A computed optimization series for a helical minibinder against an antibiotic biosynthesis monooxygenase

The surface that the binder covers is a patch of the target formed by helix residues E57, Q60, E61, H64, P66, A69, E70, M72 and Q73, together with loop residues D11, A65 and G76 to M80. The target is an antibiotic biosynthesis monooxygenase from Chloroflexota, possibly one domain of it. The patch mixes greasy spots (P66, A69, M72, M80), acids (D11, E57, E61, E70) and exposed backbone. Everything here is computed: no binder was made or tested, and both structures and binding effects are predictions.

Target sequence: MVHVIVRHTVDDFARWKPYFDSDAGTRQAAGSQGGMLLRGAGNPNEVVIFFRWDSLENVQEFIHAPALAEVMQQAGVMGMPDFTFLEKVEEFTA

The binder has 65 residues. Its helix 1 carries contact residues from K7 to Y21, and its helix 2 carries them from K47 to E58. Each step below applies its mutations to the running best, which at first is the starting design.

Starting binder sequence: SNKIEEKYEFFLEHLENLIEYYLEGLAKKAAGKSKKKLMTEEEFLEKAEEYLQIFLKEVEKILNQ

Predicted complex (target, then binder):
Amino acid sequence: MVHVIVRHTVDDFARWKPYFDSDAGTRQAAGSQGGMLLRGAGNPNEVVIFFRWDSLENVQEFIHAPALAEVMQQAGVMGMPDFTFLEKVEEFTA
Amino acid sequence: SNKIEEKYEFFLEHLENLIEYYLEGLAKKAAGKSKKKLMTEEEFLEKAEEYLQIFLKEVEKILNQ
Repeated sequence: MVHVIVRHTVDDFARWKPYFDSDAGTRQAAGSQGGMLLRGAGNPNEVVIFFRWDSLENVQEFIHAPALAEVMQQAGVMGMPDFTFLEKVEEFTA
Repeated sequence: SNKIEEKYEFFLEHLENLIEYYLEGLAKKAAGKSKKKLMTEEEFLEKAEEYLQIFLKEVEKILNQ
């Protein structure tokens, strides 16, 4: 299990969101285990996604797919997203 | 036009990211730090060409508007 933070700006969150939703089946088949979609409290076009993926190999293959870049461009993602690959240390309640 | 420049910058950033990933994989293999499957040169060249073709298709759409 690998955790990934994805950060990118979109030109219009409402335009982008349907593309993100439509890609859910593709992400799941590629190894996504779900996550949390966040956006800037002061700027809804600043998008942050916490993902869980089954392996680093699978998420790396997914994010470097040219077909994904084409979808991102259509969805109004500005440039290349920033990716941070993380290992979970613990979960806490307080 | 600004539209073509925007598409160029977008796809250039994605291609640069692919190049960095490929080269990082080669460097880690040479240092003995990775045992996972690496992108082959053939896979890299195929992906790089696909980025270019998508970009050129987008430019064609703009020029035909």

Step 1 tests E50→D + I54→Y, both on helix 2. E50 packs on target P66, and I54 packs on P66 and E70. Predicted binding of the binder after E50→D + I54→Y is far worse than that of the running best, which stays unchanged. The model finds no reliable placement for the variant. A plausible reason is that the larger, more polar tyrosine suits the space beside P66 less well than isoleucine does.

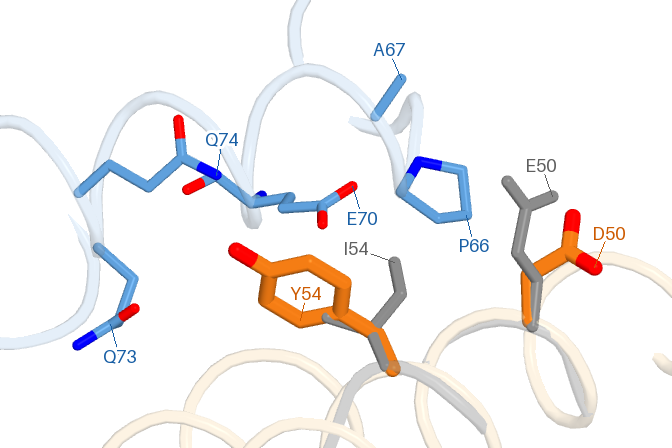
Close-up of E50→D and I54→Y, with the old side chains in gray, the new ones in orange and target residues P66, A67, E70, Q73 and Q74 in blue, the variant laid onto the earlier design's pose. In every panel, a dashed line is a polar contact in that particular model; the description keeps to bonds found in a majority of the models.

Step 2 tests E13→D + E50→S. On helix 1, the E13 side chain hydrogen-bonds to the backbone of target M80; E50 packs on P66. I'd call E13→D + E50→S a clear predicted loser for binding the target, so the running best stands. Again no dependable pose emerges. Aspartate keeps the charge of E13 but is shorter, and may not reach M80 as well.

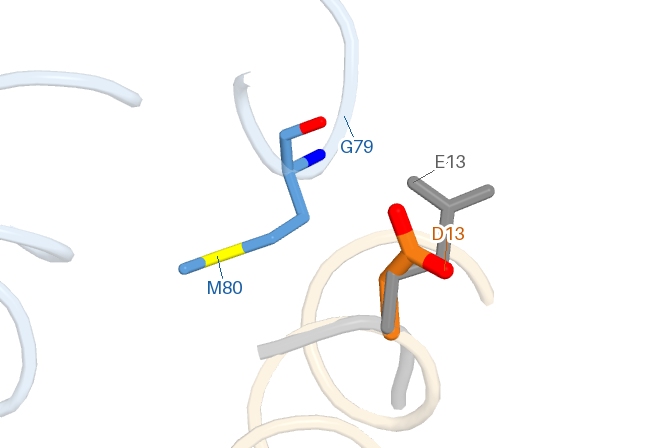
Close-up of E13→D beside target residues G79 and M80, the variant laid onto the earlier design's pose.

Step 3 tests F10→G + Y21→W + Y51→F. F10 packs on A69, M72, Q73 and G79; Y21 packs on Q60 and H64; Y51 hydrogen-bonds to the backbone of H64 and packs on P66 and A69. Swapped into the running best, the F10→G + Y21→W + Y51→F change is predicted to impair binding to the target severely, and it is dropped. The modelled complex is not trustworthy enough to read contacts from. Glycine has no side chain to replace the phenyl ring, which probably costs greasy contact.

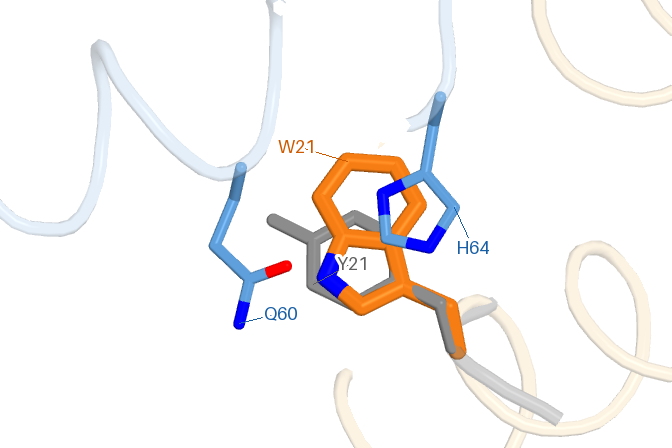
Close-up of Y21→W beside target residues Q60 and H64, the variant laid onto the earlier design's pose.

Step 4 tests E13→R + E50→R + I54→M. The old residues are those already met: E13 on the M80 backbone, E50 on P66, I54 on P66 and E70. Predicted effect of E13→R + E50→R + I54→M in the binder: it weakens binding to the target by a wide margin, and the running best is kept. Here the pose is readable. R50 still packs on P66 and gains a salt bridge with E70, and M54 keeps the contacts of I54. R13, however, only packs on M80, and the lost hydrogen bond may be part of the cost.

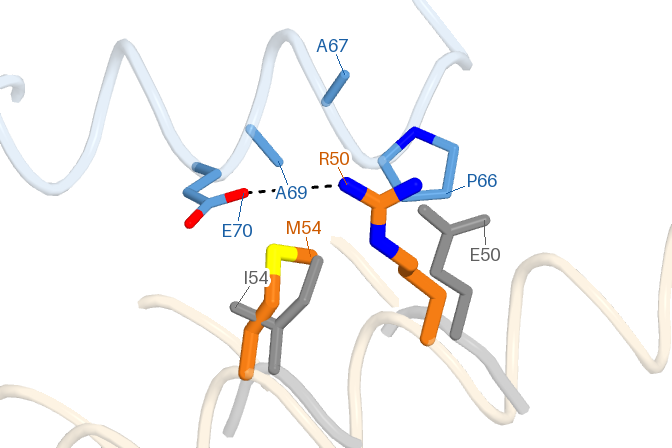
Close-up of E50→R and I54→M beside target residues P66, A67, A69 and E70.

Step 5 tests K36→L + K37→R + I54→Q. K36, in the loop between the helices, has no steady contact, K37 only grazes E57, and I54 packs on P66 and E70. Predicted binding of the binder after K36→L + K37→R + I54→Q is far worse than that of the running best, which is retained. No confident placement results. Glutamine is polar where isoleucine is greasy, a likely poor match for P66.

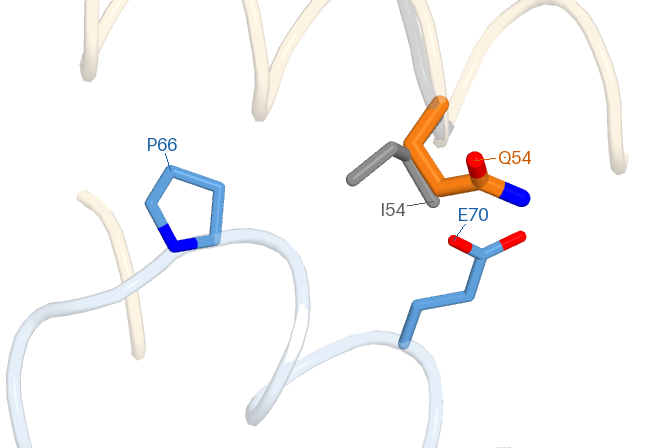
Close-up of I54→Q beside target residues P66 and E70, the variant laid onto the earlier design's pose.

Step 6 tests E6→R + N17→S, both on helix 1. E6 has no steady contact; N17 hydrogen-bonds to H64 and packs on M80. I'd call E6→R + N17→S a predicted winner for binding the target, and the pair becomes the running best. S17 bonds to H64 through both its backbone and its side chain and still packs on M80, while R6 grazes M78. I54 also reaches A69, E58 is no longer close to the like-charged E70, and H14 loses a bond to the G79 backbone. The extra bond to H64 may help, but the two mutations are not separated.

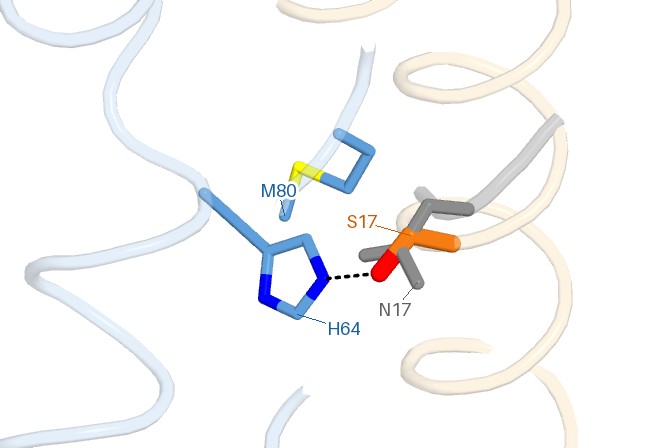
Close-up of N17→S beside target residues H64 and M80.

Step 7 tests L18→A + E58→Q. L18 packs on H64, and E58 now packs on Q73. Swapped into the running best, the L18→A + E58→Q change is predicted to impair binding to the target, so it is not carried forward. A18 still touches H64, and Q58 makes only light contact with E70, Q73 and Q74. K7 loses its hydrogen bond to Q73, although H14 regains its bond to the G79 backbone. Alanine's smaller greasy surface is one likely cost.

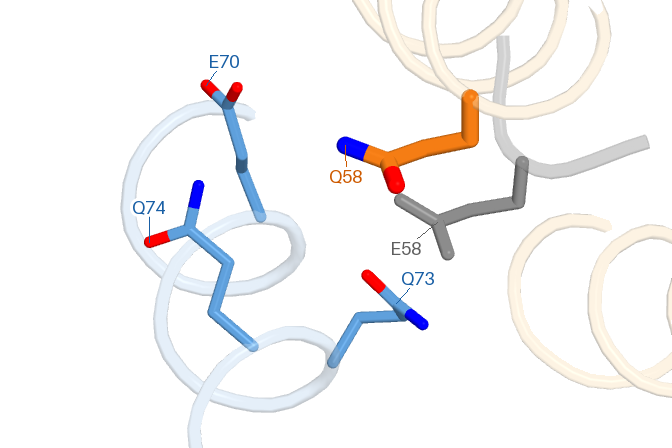
Close-up of E58→Q beside target residues E70, Q73 and Q74.

Step 8 tests E13→Q + H14→W. E13 bonds to the M80 backbone and packs on M80; H14 packs on A69 and M80. Predicted effect of E13→Q + H14→W in the binder: it weakens binding to the target, and the running best remains. Q13 keeps the backbone bond, and W14 adds contact with P66. Y51, though, loses its bond to the H64 backbone, and I54 loses A69. The bulk of tryptophan may disturb these neighboring contacts.

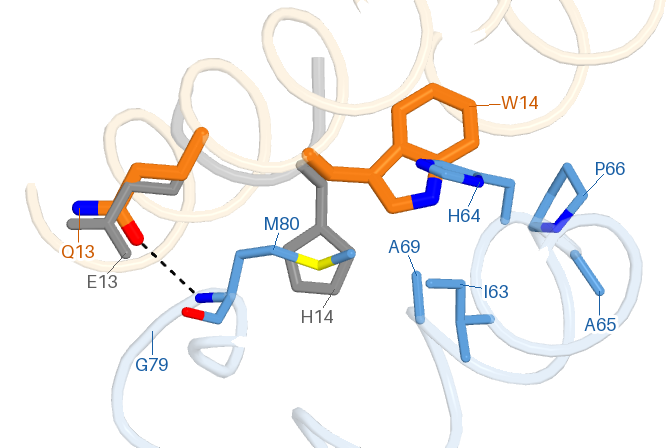
Close-up of E13→Q and H14→W beside target residues I63, H64, A65, P66, A69, G79 and M80.

Step 9 tests F10→M + L18→Y. F10 packs on A69, M72, Q73 and G79, and L18 on H64. Predicted binding of the binder after F10→M + L18→Y is far worse than that of the running best, which does not change. The model does not commit to a pose. Methionine is greasy but lacks an aromatic ring, which may matter at F10.

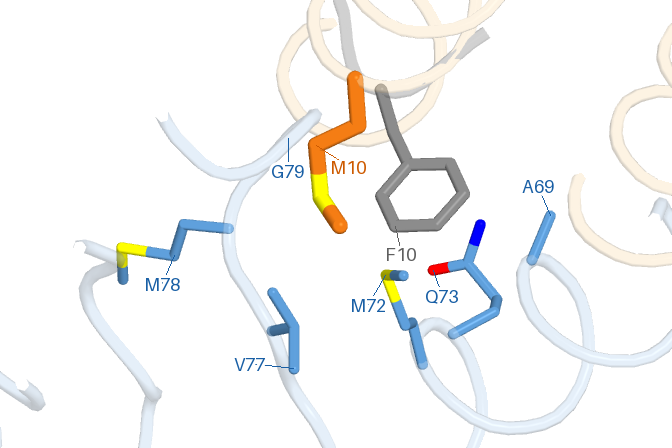
Close-up of F10→M beside target residues A69, M72, Q73, V77, M78 and G79, the variant laid onto the earlier design's pose.

Step 10 tests Y21→A + K47→L + Y51→K. Y21 packs on Q60 and H64; K47 forms a salt bridge with E61 and packs on P66; Y51 bonds to the H64 backbone and packs on P66 and A69. I'd call Y21→A + K47→L + Y51→K a heavy predicted loser for binding the target, and it is set aside. No credible pose is found. Leucine cannot form the salt bridge with E61, and two aromatic rings are gone as well.

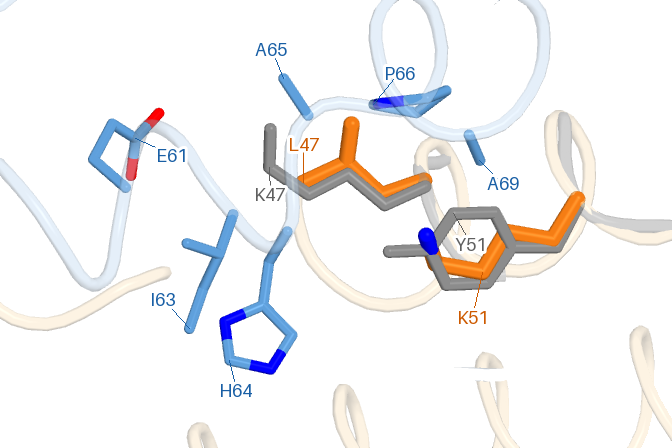
Close-up of K47→L and Y51→K beside target residues E61, I63, H64, A65, P66 and A69, the variant laid onto the earlier design's pose.

Step 11 tests E13→Y + S17→E + K47→R. E13 bonds to the M80 backbone, S17 bonds twice to H64 and packs on M80, and K47 pairs with E61 and packs on P66. Swapped into the running best, the E13→Y + S17→E + K47→R change is predicted to impair binding to the target strongly, so the running best holds. R47 keeps its old contacts and adds a bond to the H64 backbone, and Y13 bonds to the P81 backbone instead. E17 retains only its own backbone bond to H64. Losing the small serine's side-chain contacts is a possible reason, since R47 itself looks well placed.

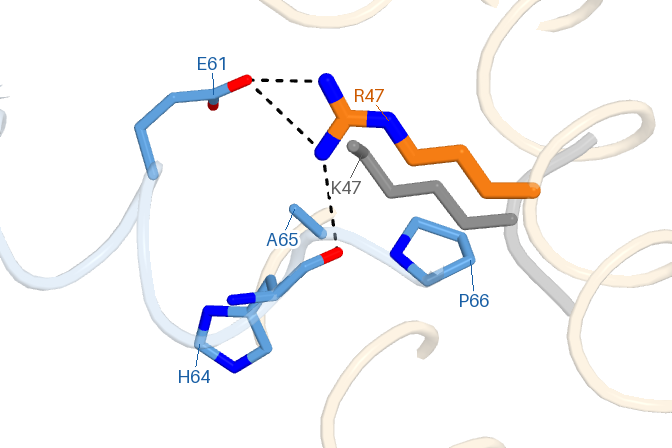
Close-up of K47→R beside target residues E61, H64, A65 and P66.

Step 12 tests F10→Q + E13→D + E50→Y. F10 packs on A69, M72, Q73 and G79, E13 holds the M80 backbone, and E50 packs on P66. Predicted effect of F10→Q + E13→D + E50→Y in the binder: it weakens binding to the target greatly, and nothing is carried over. The binder settles in a different pose, where Q10 grazes M80, D13 has no steady contact and Y50 packs on A69 and Q73. Replacing a greasy ring with a polar side chain at position 10 probably contributes.

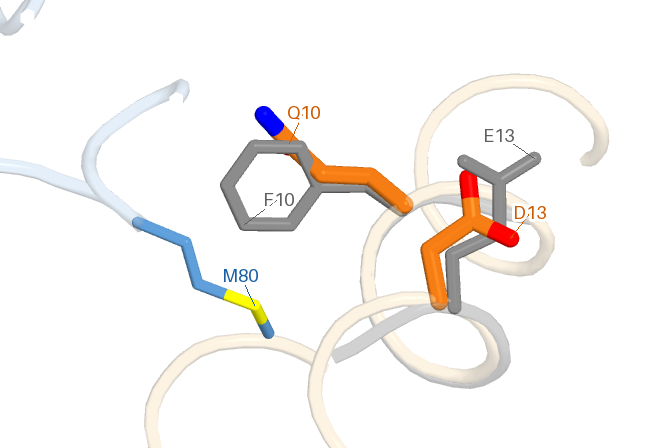
Close-up of F10→Q and E13→D beside target residue M80, the old binder laid onto the new pose.

Step 13 tests K7→E + E13→Q + Y51→F. K7 hydrogen-bonds to Q73 and packs on it, E13 holds the M80 backbone, and Y51 holds the H64 backbone. Predicted binding of the binder after K7→E + E13→Q + Y51→F is far worse than that of the running best, which stays in place. The pose is again unreliable. Phenylalanine lacks the hydroxyl of Y51, so it cannot make that side-chain hydrogen bond.

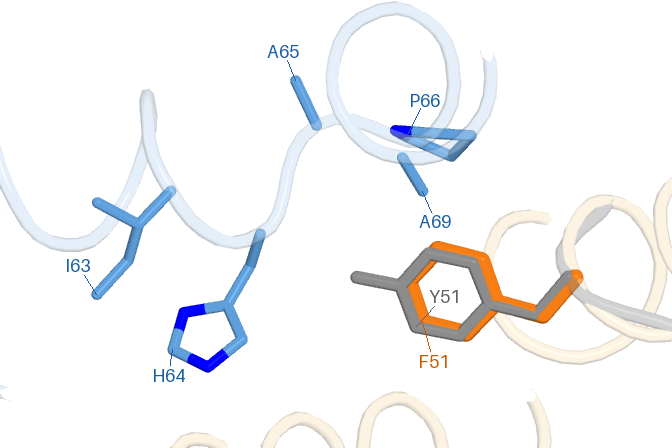
Close-up of Y51→F beside target residues I63, H64, A65, P66 and A69, the variant laid onto the earlier design's pose.

Step 14 tests K7→S + E13→Q + L38→V. K7 and E13 make the contacts just described, and L38, in the loop, has no steady contact. I'd call K7→S + E13→Q + L38→V a predicted winner for binding the target, and this triple is the new running best. Q13 keeps the M80 backbone bond and packs on G79 and M80; S7 barely meets Q73, and V38 still touches nothing steadily. Elsewhere R6 bonds to the G76 backbone and K57 forms a salt bridge with E70, while I54 loses A69. These new polar contacts may explain the gain, though no single mutation can be credited.

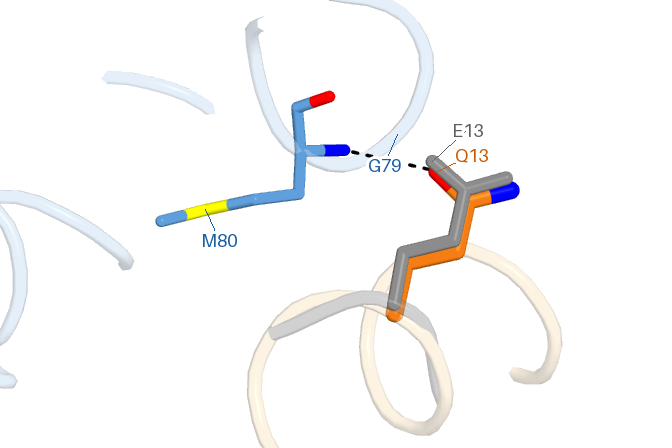
Close-up of E13→Q beside target residues G79 and M80.

Step 15 tests R6→M + H14→R. R6 now forms a salt bridge with D11 and bonds to the G76 backbone; H14 packs on A69 and M80. Swapped into the running best, the R6→M + H14→R change is predicted to impair binding to the target markedly, and it is not kept. The model offers no firm pose. Methionine has no charge with which to answer D11.

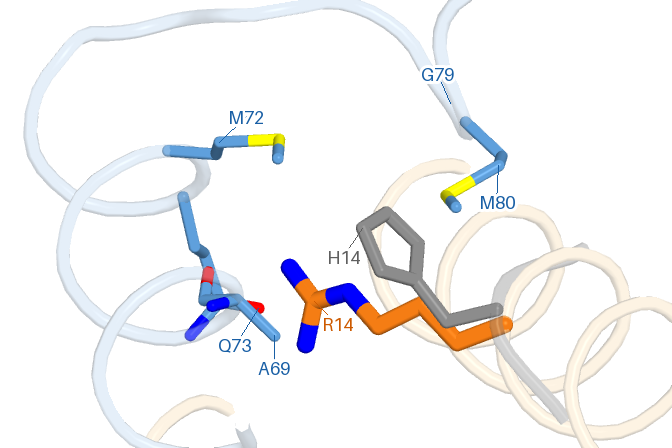
Close-up of H14→R beside target residues A69, M72, Q73, G79 and M80, the variant laid onto the earlier design's pose.

Step 16 tests L18→Y + E50→L + I54→V. L18 packs on H64, E50 on P66, and I54 on P66 and E70. Predicted effect of L18→Y + E50→L + I54→V in the binder: it weakens binding to the target, and the running best is unchanged. All three new residues keep the contacts of the old ones, and H14 gains a bond to the G79 backbone. R6, however, loses both D11 and G76, which may account for the drop.

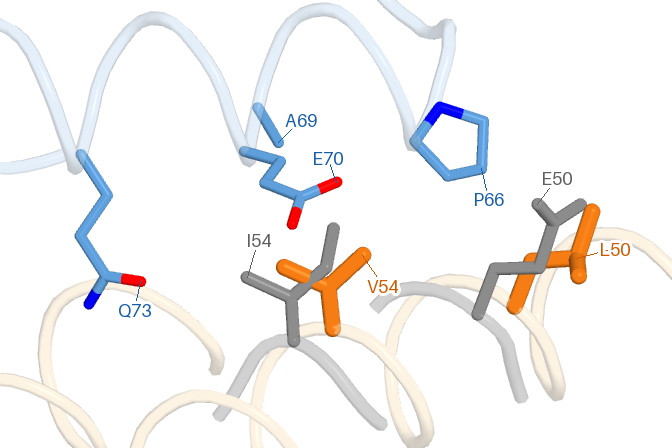
Close-up of E50→L and I54→V beside target residues P66, A69, E70 and Q73.

The overall best is therefore the design from step 14, which differs from the start by E6→R, K7→S, E13→Q, N17→S and L38→V. Its predicted binding is far better than that of the starting design, and its modelled interface is confident.

Final binder sequence: SNKIERSYEFFLQHLESLIEYYLEGLAKKAAGKSKKKVMTEEEFLEKAEEYLQIFLKEVEKILNQ

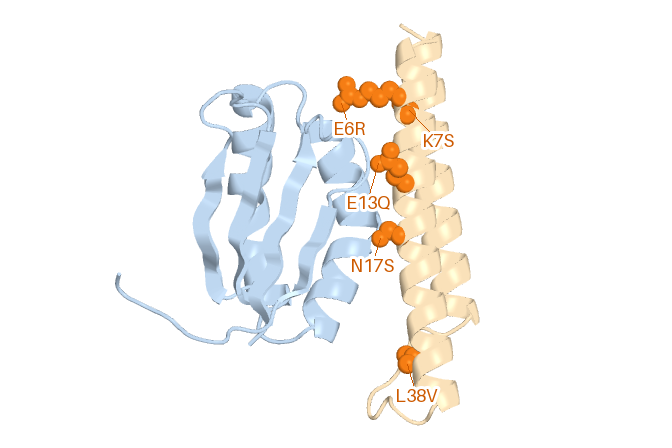
The whole final complex, with the target in pale blue, the binder in pale orange and the side chains that differ from the start as orange spheres.

What this target wants from a binder, as far as the predictions go, is a greasy, partly aromatic core edged with well-placed polar groups. They favor keeping F10 against A69, M72, Q73 and G79: glycine, methionine and glutamine all sit in heavily losing combinations. Y21 and Y51 likewise have no successful replacement, and Y51 joins ring contact to a bond with the H64 backbone. I54 beside P66 and L18 beside H64 also do best as they are, and even replacements that keep their contacts appear in losing sets.

Position 13 wants a side chain that bonds to the M80 backbone. Glutamine does this in the final design, yet it also appears in two losing sets, so its value depends on its partners. Position 17 favors small, polar serine at H64 over glutamate. Positive charge is favored at position 6, facing D11, and at K57, facing E70; K47 is best left as lysine, since even arginine, with its contacts intact, falls in a losing set. H14 is better left alone than made larger or charged, and E50 has no winning substitute. Because every step combines mutations, these are leanings, not isolated effects. The main things to avoid are losing the aromatic rings, placing polar groups against the greasy patch, and judging a variant by one new contact while others disappear.